The target here is the protein required for attachment to host cells from Chromatiaceae, possibly one domain of it, and the binder is a 77-residue minibinder. The site poses a mixed chemical problem. An exposed strand offers backbone groups that want hydrogen-bonding partners, and its nonpolar side chains want cover. Around it lie many arginines, interspersed with acidic residues, so a charge that suits one spot can be repelled a short distance away. The structures and the verdicts on binding alike are computed, resting on interface scores from predicted models rather than on measurement.

Target sequence: MKTWMLVASDARARLFEVANRNAPLNEVLDLVNPENRLQGKDLKTDKPGRAFDSLGGQRHATQTPVDPKEQSSIRFARRVVDELESGLHEHRFEALNVVASPHFLGLLRERMSDALGRAVKKEVTKDLTREDAAALKAHVAQLF

Starting binder sequence: DENGEPALRVEEIEDGDNPPIFVVRNLDPGDNRILEKLRRAIDLMDGEEIIKLFRELRKNPYRSDEILEKRLKELEQ

Folding the sequences together gives this model.
Amino acid sequence: MKTWMLVASDARARLFEVANRNAPLNEVLDLVNPENRLQGKDLKTDKPGRAFDSLGGQRHATQTPVDPKEQSSIRFARRVVDELESGLHEHRFEALNVVASPHFLGLLRERMSDALGRAVKKEVTKDLTREDAAALKAHVAQLF
Amino acid sequence: DENGEPALRVEEIEDGDNPPIFVVRNLDPGDNRILEKLRRAIDLMDGEEIIKLFRELRKNPYRSDEILEKRLKELEQ
């Protein structure tokens, strides 16, 4: 049974093929959302936005109080699901194991088709996107 | 290589005025080394640097390893 493993956060999604428990993980796809690196790191480098404390806050009543980071995460989750749906439709996998931060896992689940949701066999709520393949394989061995 | 396949294929997903999302496919699936180099480089970069890197990789699909090695040397020095 062909199994894929997704390791994801709102900034990164890494997708691996898992041939069997003894085989090395085969990293096939990487999705990257630089926006969440910009917003989490680069907000302090704002331009004249430092004047917003008196002007902008009073004038945005009709504008959605939308969290740009959450919108970015939603867009990213949709894109990740699109890739998973394509892989499922093309019969690239039959089972999916998901390792993701808790919030991002919820965003993914909300966007999955019924078929993709049924393909998910295991979920682990951890952000392991920064781990190398050997470390990921050790985590996978503990989970299977 | 005479078959013309690069090691990576980079797609840039535009969404109006929002910053892009990038999709990177490993075209040599028996070899994780190119994506591990990418992971190491991204870990050391901010969002603007990441965008610039991915656009360079997309424009130079046959030089991915060279580009990543150069960037890693610069970032880790």

In the starting model, the binder's second strand pairs with the target strand: the backbones of Phe22, Val24 and Asn26 bond to those of target Val32, Asp30 and Val28. Val23 covers target Leu29 and Leu31, while Ile21 rests on target Phe76 and Arg79. The first helix brings Glu36 and Arg39 to the charged rim, and the second sets Ile50 and Ile51 against target Pro34. This design is the first reference.

The first candidate carries proline 29 to asparagine, in a loop, and glutamate 36 to histidine, on the first helix. Following these substitutions, the complex with the target is predicted to be less stable. Glu36 had paired with target Arg14 and bonded to the backbone of target Ala133; His36 keeps no steady contact. Asn29 also largely loses its backbone bond to target Asn26. Losing the negative charge beside Arg14 probably hurts, but the two changes are not separated. The reference stays.

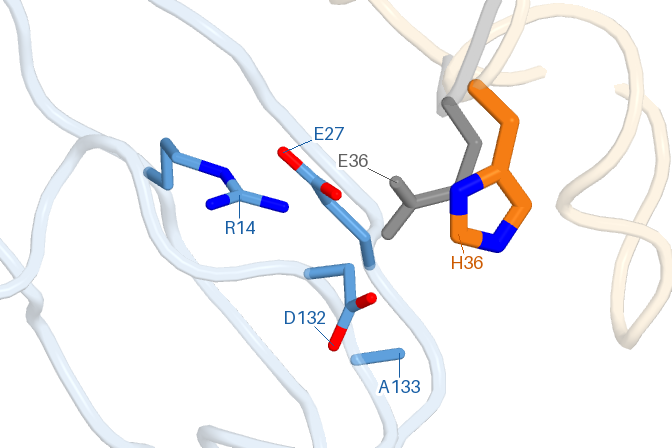
Glutamate 36 to histidine, with the old side chain in gray, the new one in orange and target residues Arg14, Glu27, Asp132 and Ala133 in blue. Dashes in these pictures mark polar contacts in a single prediction; the description keeps to bonds found in a majority of the models.

Next comes arginine 39 to tyrosine, on the first helix. Its computed consequence for complex formation is no real difference. Arg39 lies against target Arg12, Arg14 and Asp132 and bonds to the backbone of target Arg130. Tyr39 still covers both arginines and gains a hydrogen bond to target Asp30. An aromatic ring with a polar group seems an adequate stand-in for the arginine, which sat near like charge. The reference is unchanged.

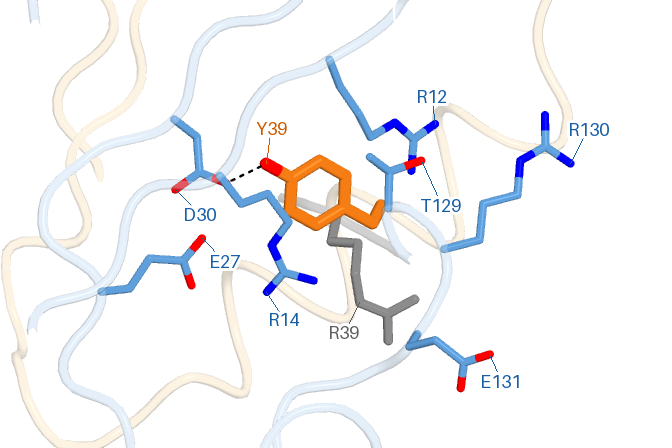
Arginine 39 to tyrosine, shown with target residues including Arg12, Arg14, Asp30 and Arg130.

Another candidate combines arginine 25 to phenylalanine, on the second strand, with glycine 47 to phenylalanine, at the start of the second helix. Binding after this pair is predicted to be far worse than that of the reference. Arg25 had formed a salt bridge with target Glu83, which phenylalanine cannot do; Gly47 had only grazed the target. The model does not place either new side chain reliably, so the contacts cannot divide the blame. The reference stays.

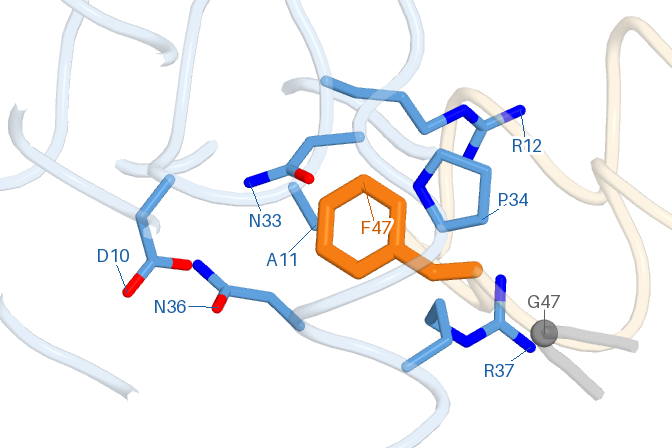
Glycine 47 to phenylalanine, with the variant laid onto the earlier design's pose, near target Asn33, Pro34 and Arg37.

Isoleucine 21 to phenylalanine changes the outer end of the second strand. Carrying it, the binder is expected to attach with about equal firmness. Ile21 packs on target Phe76 and Arg79; Phe21 keeps both and adds Asn33 and Arg75. The wider contact brings no predicted benefit, and the reference stands.

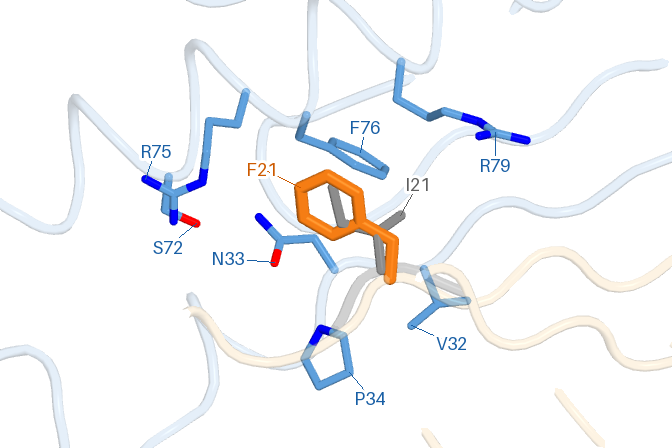
Isoleucine 21 to phenylalanine, near target Asn33, Arg75, Phe76 and Arg79.

Valine 23 to serine falls in the middle of the same strand. For this single substitution, the model expects binding to drop sharply. Val23 covers target Leu29 and Leu31, whereas Ser23 makes only slight contact there. A small polar side chain probably gives these leucines too little nonpolar cover. Valine remains in the reference.

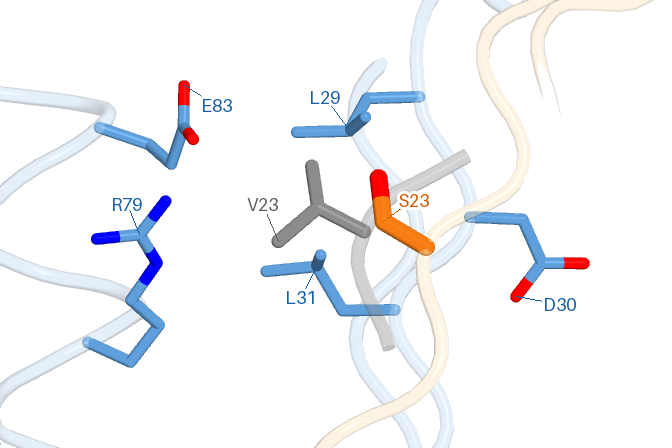
Valine 23 to serine, with target Leu29, Asp30 and Leu31 nearby.

Isoleucine 21 to tryptophan returns to the outer end of the strand. Its predicted effect on affinity is strongly detrimental. Yet Trp21 touches the same target residues as Phe21 did: Asn33, Arg75, Phe76 and Arg79. The contacts therefore do not explain the loss; the extra bulk is only a suspect. The reference keeps isoleucine.

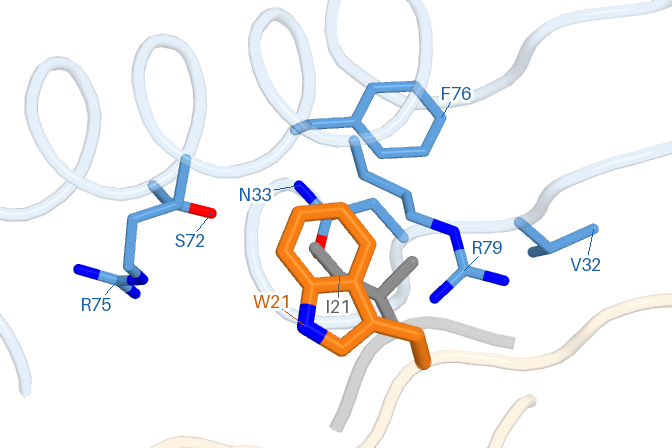
Isoleucine 21 to tryptophan, near target Asn33, Arg75, Phe76 and Arg79.

Leucine 38 to glutamine, on the first helix, is paired with lysine 52 to glutamate, on the second. Following both, the complex is predicted to be more stable. Leu38 had only brushed target Asp30, while Gln38 forms a hydrogen bond with it. Residue 52 has no steady target contact before or after. A polar side chain plausibly suits Asp30 better than leucine, though the pair was not split. Both substitutions enter the new reference.

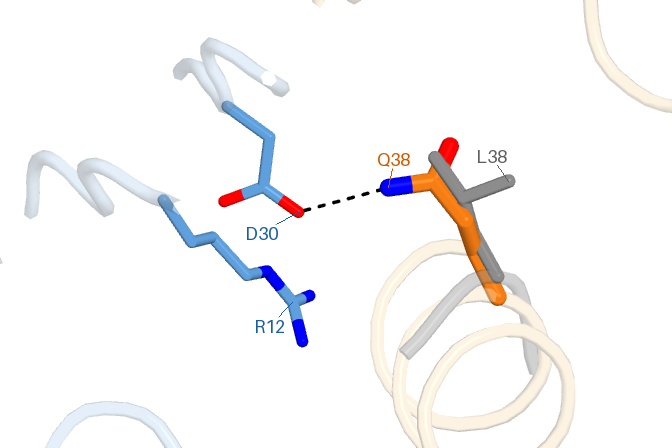
Leucine 38 to glutamine, beside target Arg12 and Asp30.

On that background come isoleucine 21 to threonine, valine 23 to phenylalanine and glutamate 36 to arginine. Their joint consequence for complex formation is a large predicted loss. Thr21 keeps target Phe76 but not Arg79. Phe23 retains both leucines and adds target Glu83. Arg36 holds no steady contact, and a positive charge is an unlikely partner for Arg14. Asn32 also loses its bonds to the target backbone, so no one change can be blamed. The reference stays.

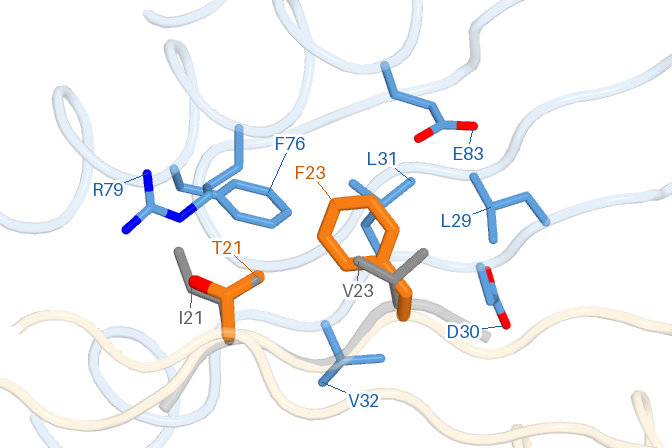
Valine 23 to phenylalanine and isoleucine 21 to threonine, near target Leu29, Leu31, Phe76 and Glu83.

Glycine 30 to proline, asparagine 32 to arginine and phenylalanine 54 to leucine span the loop and both helices. Binding with all three is predicted to be worse than that of the reference. Asn32 had bonded to the target backbone at Leu25 and Glu27; Arg32 instead bonds to target Asn26. Pro30 gains packing on Asn26, and Leu54 still covers target Val32. The lost backbone bonds may matter, but the trio leaves this unproven. None is kept.

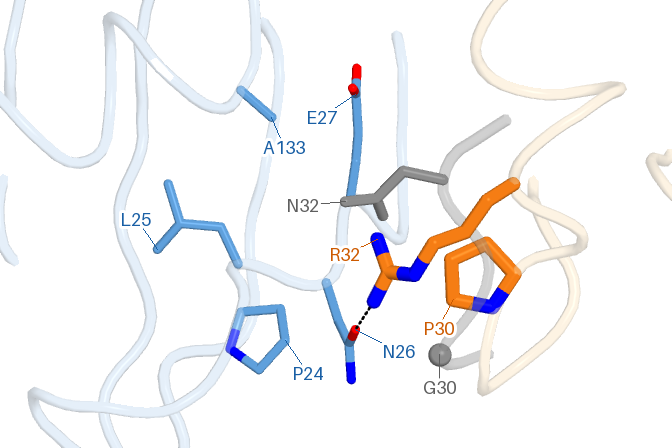
Asparagine 32 to arginine and glycine 30 to proline, near target Leu25, Asn26 and Glu27.

Phenylalanine 22 to isoleucine and valine 23 to tryptophan are neighbors on the second strand. Carrying them, the binder is expected to attach less firmly. Ile22 keeps the backbone pairing with target Val32 and the packing on Pro34. Trp23 still covers Leu29 and Leu31 and adds a hydrogen bond to Glu83. Elsewhere, Arg25 loses its salt bridge to Glu83 and Glu36 its own to Arg14. The contacts give no clear cause, and the reference remains.

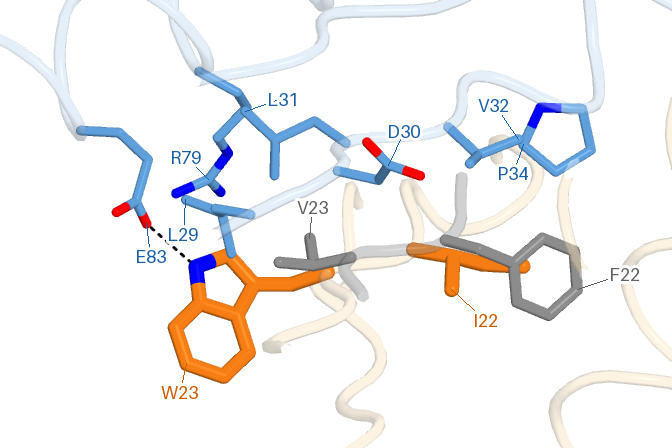
Valine 23 to tryptophan and phenylalanine 22 to isoleucine, near target Leu29, Leu31, Val32, Pro34 and Glu83.

Asparagine 18 to leucine, glutamate 36 to glutamine and isoleucine 50 to phenylalanine touch a loop and both helices. For the trio, the model expects binding to fall steeply. Leu18 still packs on target Arg75, and Phe50 extends its packing from Pro34 to Val32 and Arg37. Gln36, however, barely meets Ala133. Without its charge it cannot form the salt bridge to Arg14, a likely but unisolated cost. The reference is retained.

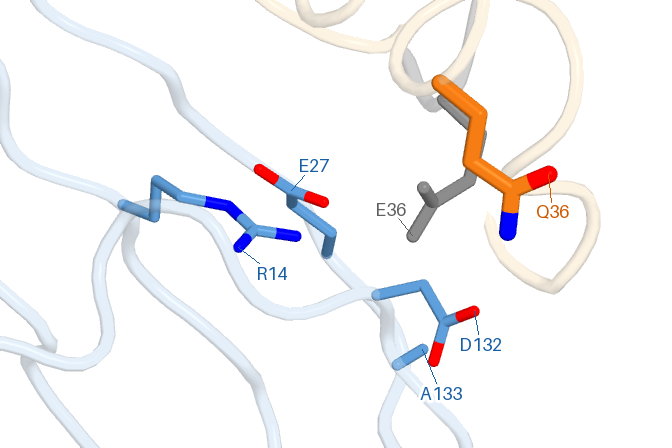
Glutamate 36 to glutamine, near target Arg14, Glu27, Asp132 and Ala133.

Glycine 30 to tyrosine, in the loop, accompanies glutamine 38 to arginine, on the first helix. The predicted effect on affinity is detrimental. Arg38 forms a salt bridge with target Asp30 but also lies close to target Arg12, where like charges probably repel. Tyr30 finds no steady contact, and Asn32 loses its bonds to the target backbone. The contributions cannot be separated, and glutamine 38 stays.

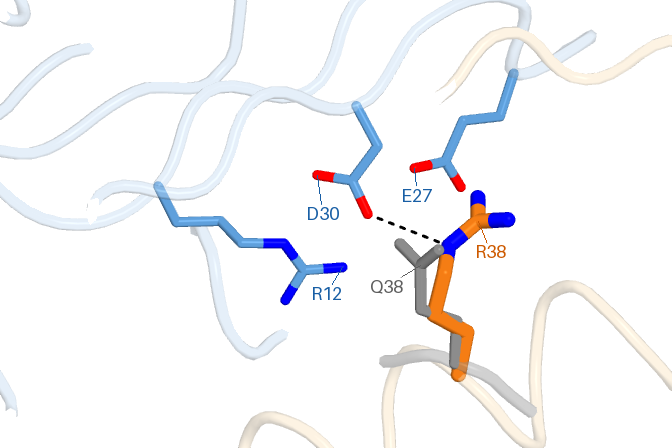
Glutamine 38 to arginine, between target Arg12 and Asp30.

Leucine 8 to isoleucine, isoleucine 13 to valine and valine 23 to tyrosine span the two strands. Following them, the complex is predicted to be more stable. Residue 8 has no steady contact either way, and Val13 loses most of Ile13's packing on target Arg79. Tyr23 covers Leu29 and Leu31 and reaches Arg79 and Glu83. An aromatic ring with a polar group may suit this mixed surface, though the trio was not dissected. All three join the reference.

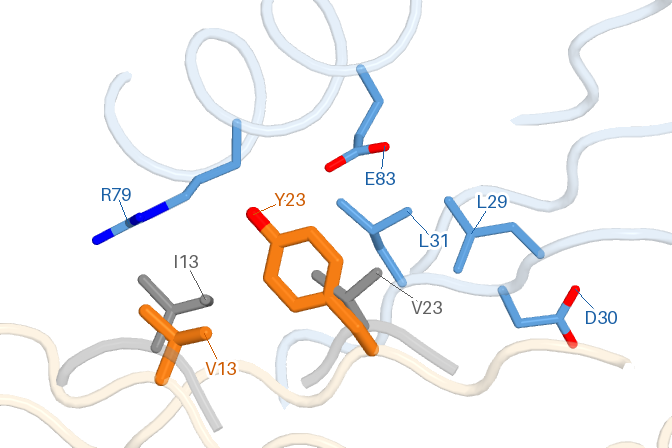
Valine 23 to tyrosine and isoleucine 13 to valine, near target Leu29, Leu31, Arg79 and Glu83.

Isoleucine 42 to alanine trims a side chain on the first helix. Its predicted consequence for complex formation is a gain. Ile42 had packed on target Arg12 and Val32; Ala42 makes only light contact. Meanwhile Gln38 gains a hydrogen bond to Arg12, while Asp43 loses its salt bridge there. The smaller residue perhaps leaves room for that new bond, but the contacts explain the gain only partly. Alanine 42 enters the reference.

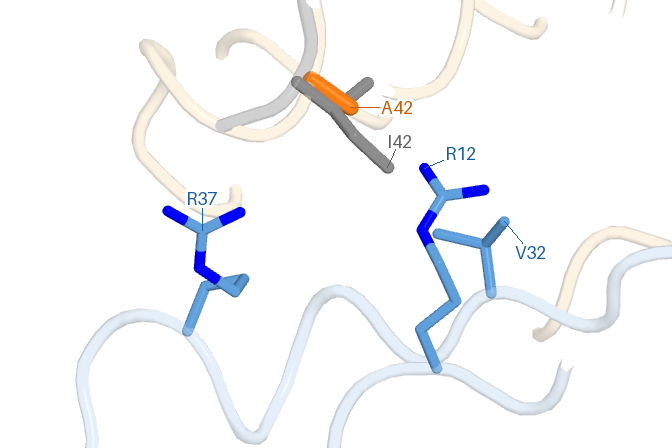
Isoleucine 42 to alanine, near target Arg12, Val32 and Arg37.

Tyrosine 23 to histidine, on the strand, joins leucine 35 to arginine, on the first helix. Binding after both is predicted to be far worse than that of the reference. His23 touches the same leucines and Glu83 as tyrosine. Arg35 trades packing on target Glu27 for salt bridges to Glu27 and Asp30, but also sits near Arg12 and Arg14, where repulsion is likely. Which substitution costs more is unknown. Neither is kept.

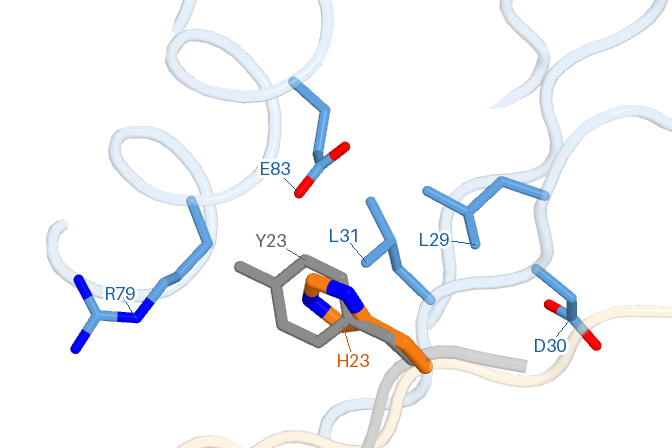
Tyrosine 23 to histidine, near target Leu29, Leu31 and Glu83.

Aspartate 46 to asparagine removes a charge from the loop between the helices. Carrying it, the binder is expected to attach about as firmly as before. Both side chains merely graze target Arg37, so little seems to depend on that charge. The reference is unchanged.

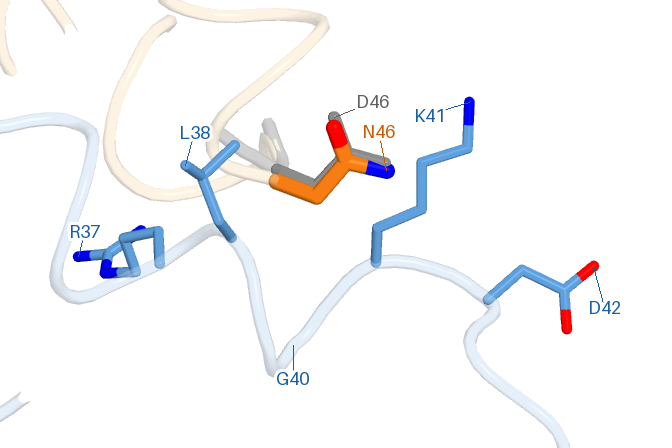
Aspartate 46 to asparagine, near target Arg37 and Lys41.

Glutamate 14 to arginine, isoleucine 21 to glutamine and aspartate 43 to asparagine form another trio. For it, the model expects binding to hold about level. Gln21 keeps target Phe76 and adds Asn33 and Arg79, including a hydrogen bond to the latter. Arg14 only skims Arg79, as Glu14 did, and Asn43 retains both contacts of Asp43. Asp15 loses its salt bridge to Arg75, so gains and losses may offset. The reference stays.

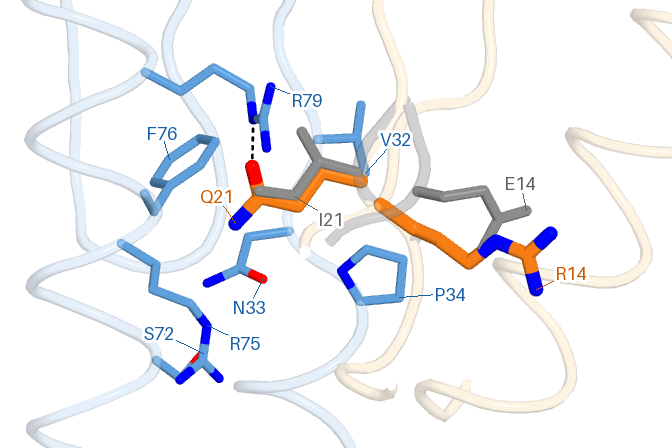
Isoleucine 21 to glutamine and glutamate 14 to arginine, near target Asn33, Arg75, Phe76 and Arg79.

The overall best is therefore the candidate that introduced alanine 42, which also carries isoleucine 8, valine 13, tyrosine 23, glutamine 38 and glutamate 52. It is predicted to bind far better than the starting design.

Final binder sequence: DENGEPAIRVEEVEDGDNPPIFYVRNLDPGDNRILEKQRRAADLMDGEEIIELFRELRKNPYRSDEILEKRLKELEQ

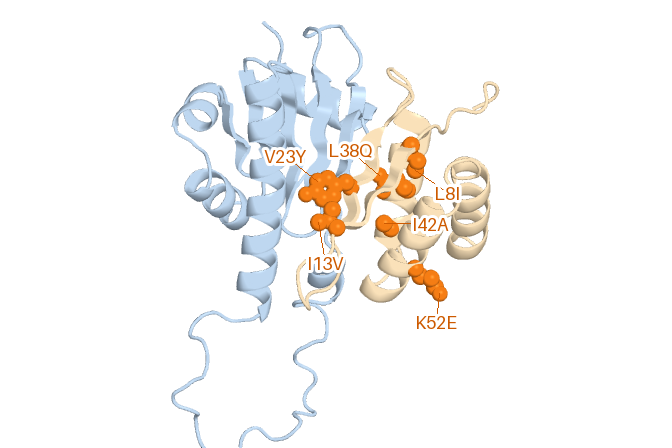
The whole final complex, with the target in pale blue, the binder in pale orange and the side chains that differ from the start as orange spheres.

What the predictions favor is a binder strand paired with the target's Val28–Val32 stretch, with the side chain at position 23 covering Leu29 and Leu31. Serine alone fails there. Tyrosine appears in a favorable combination, while phenylalanine, tryptophan and histidine appear only in unfavorable ones, so touching the leucines is not enough. Position 21 tolerates isoleucine or phenylalanine, and glutamine within a neutral trio, but not tryptophan.

On the first helix, a neutral polar residue at 38 suits the gap between Arg12 and Asp30, and a small one at 42 is favored directly. Glutamate at 36 is the safer choice: histidine, arginine and glutamine all lose its contacts in unfavorable combinations. Asparagine at 32 and leucine at 35 likewise look worth keeping, though their replacements were never tested alone. Position 39 accepts arginine or tyrosine, and the charge at 46 seems dispensable. Above all, the predictions caution against adding positive charge near Arg12 and Arg14, even when an acidic partner is within reach, and against counting contacts as proof of better binding.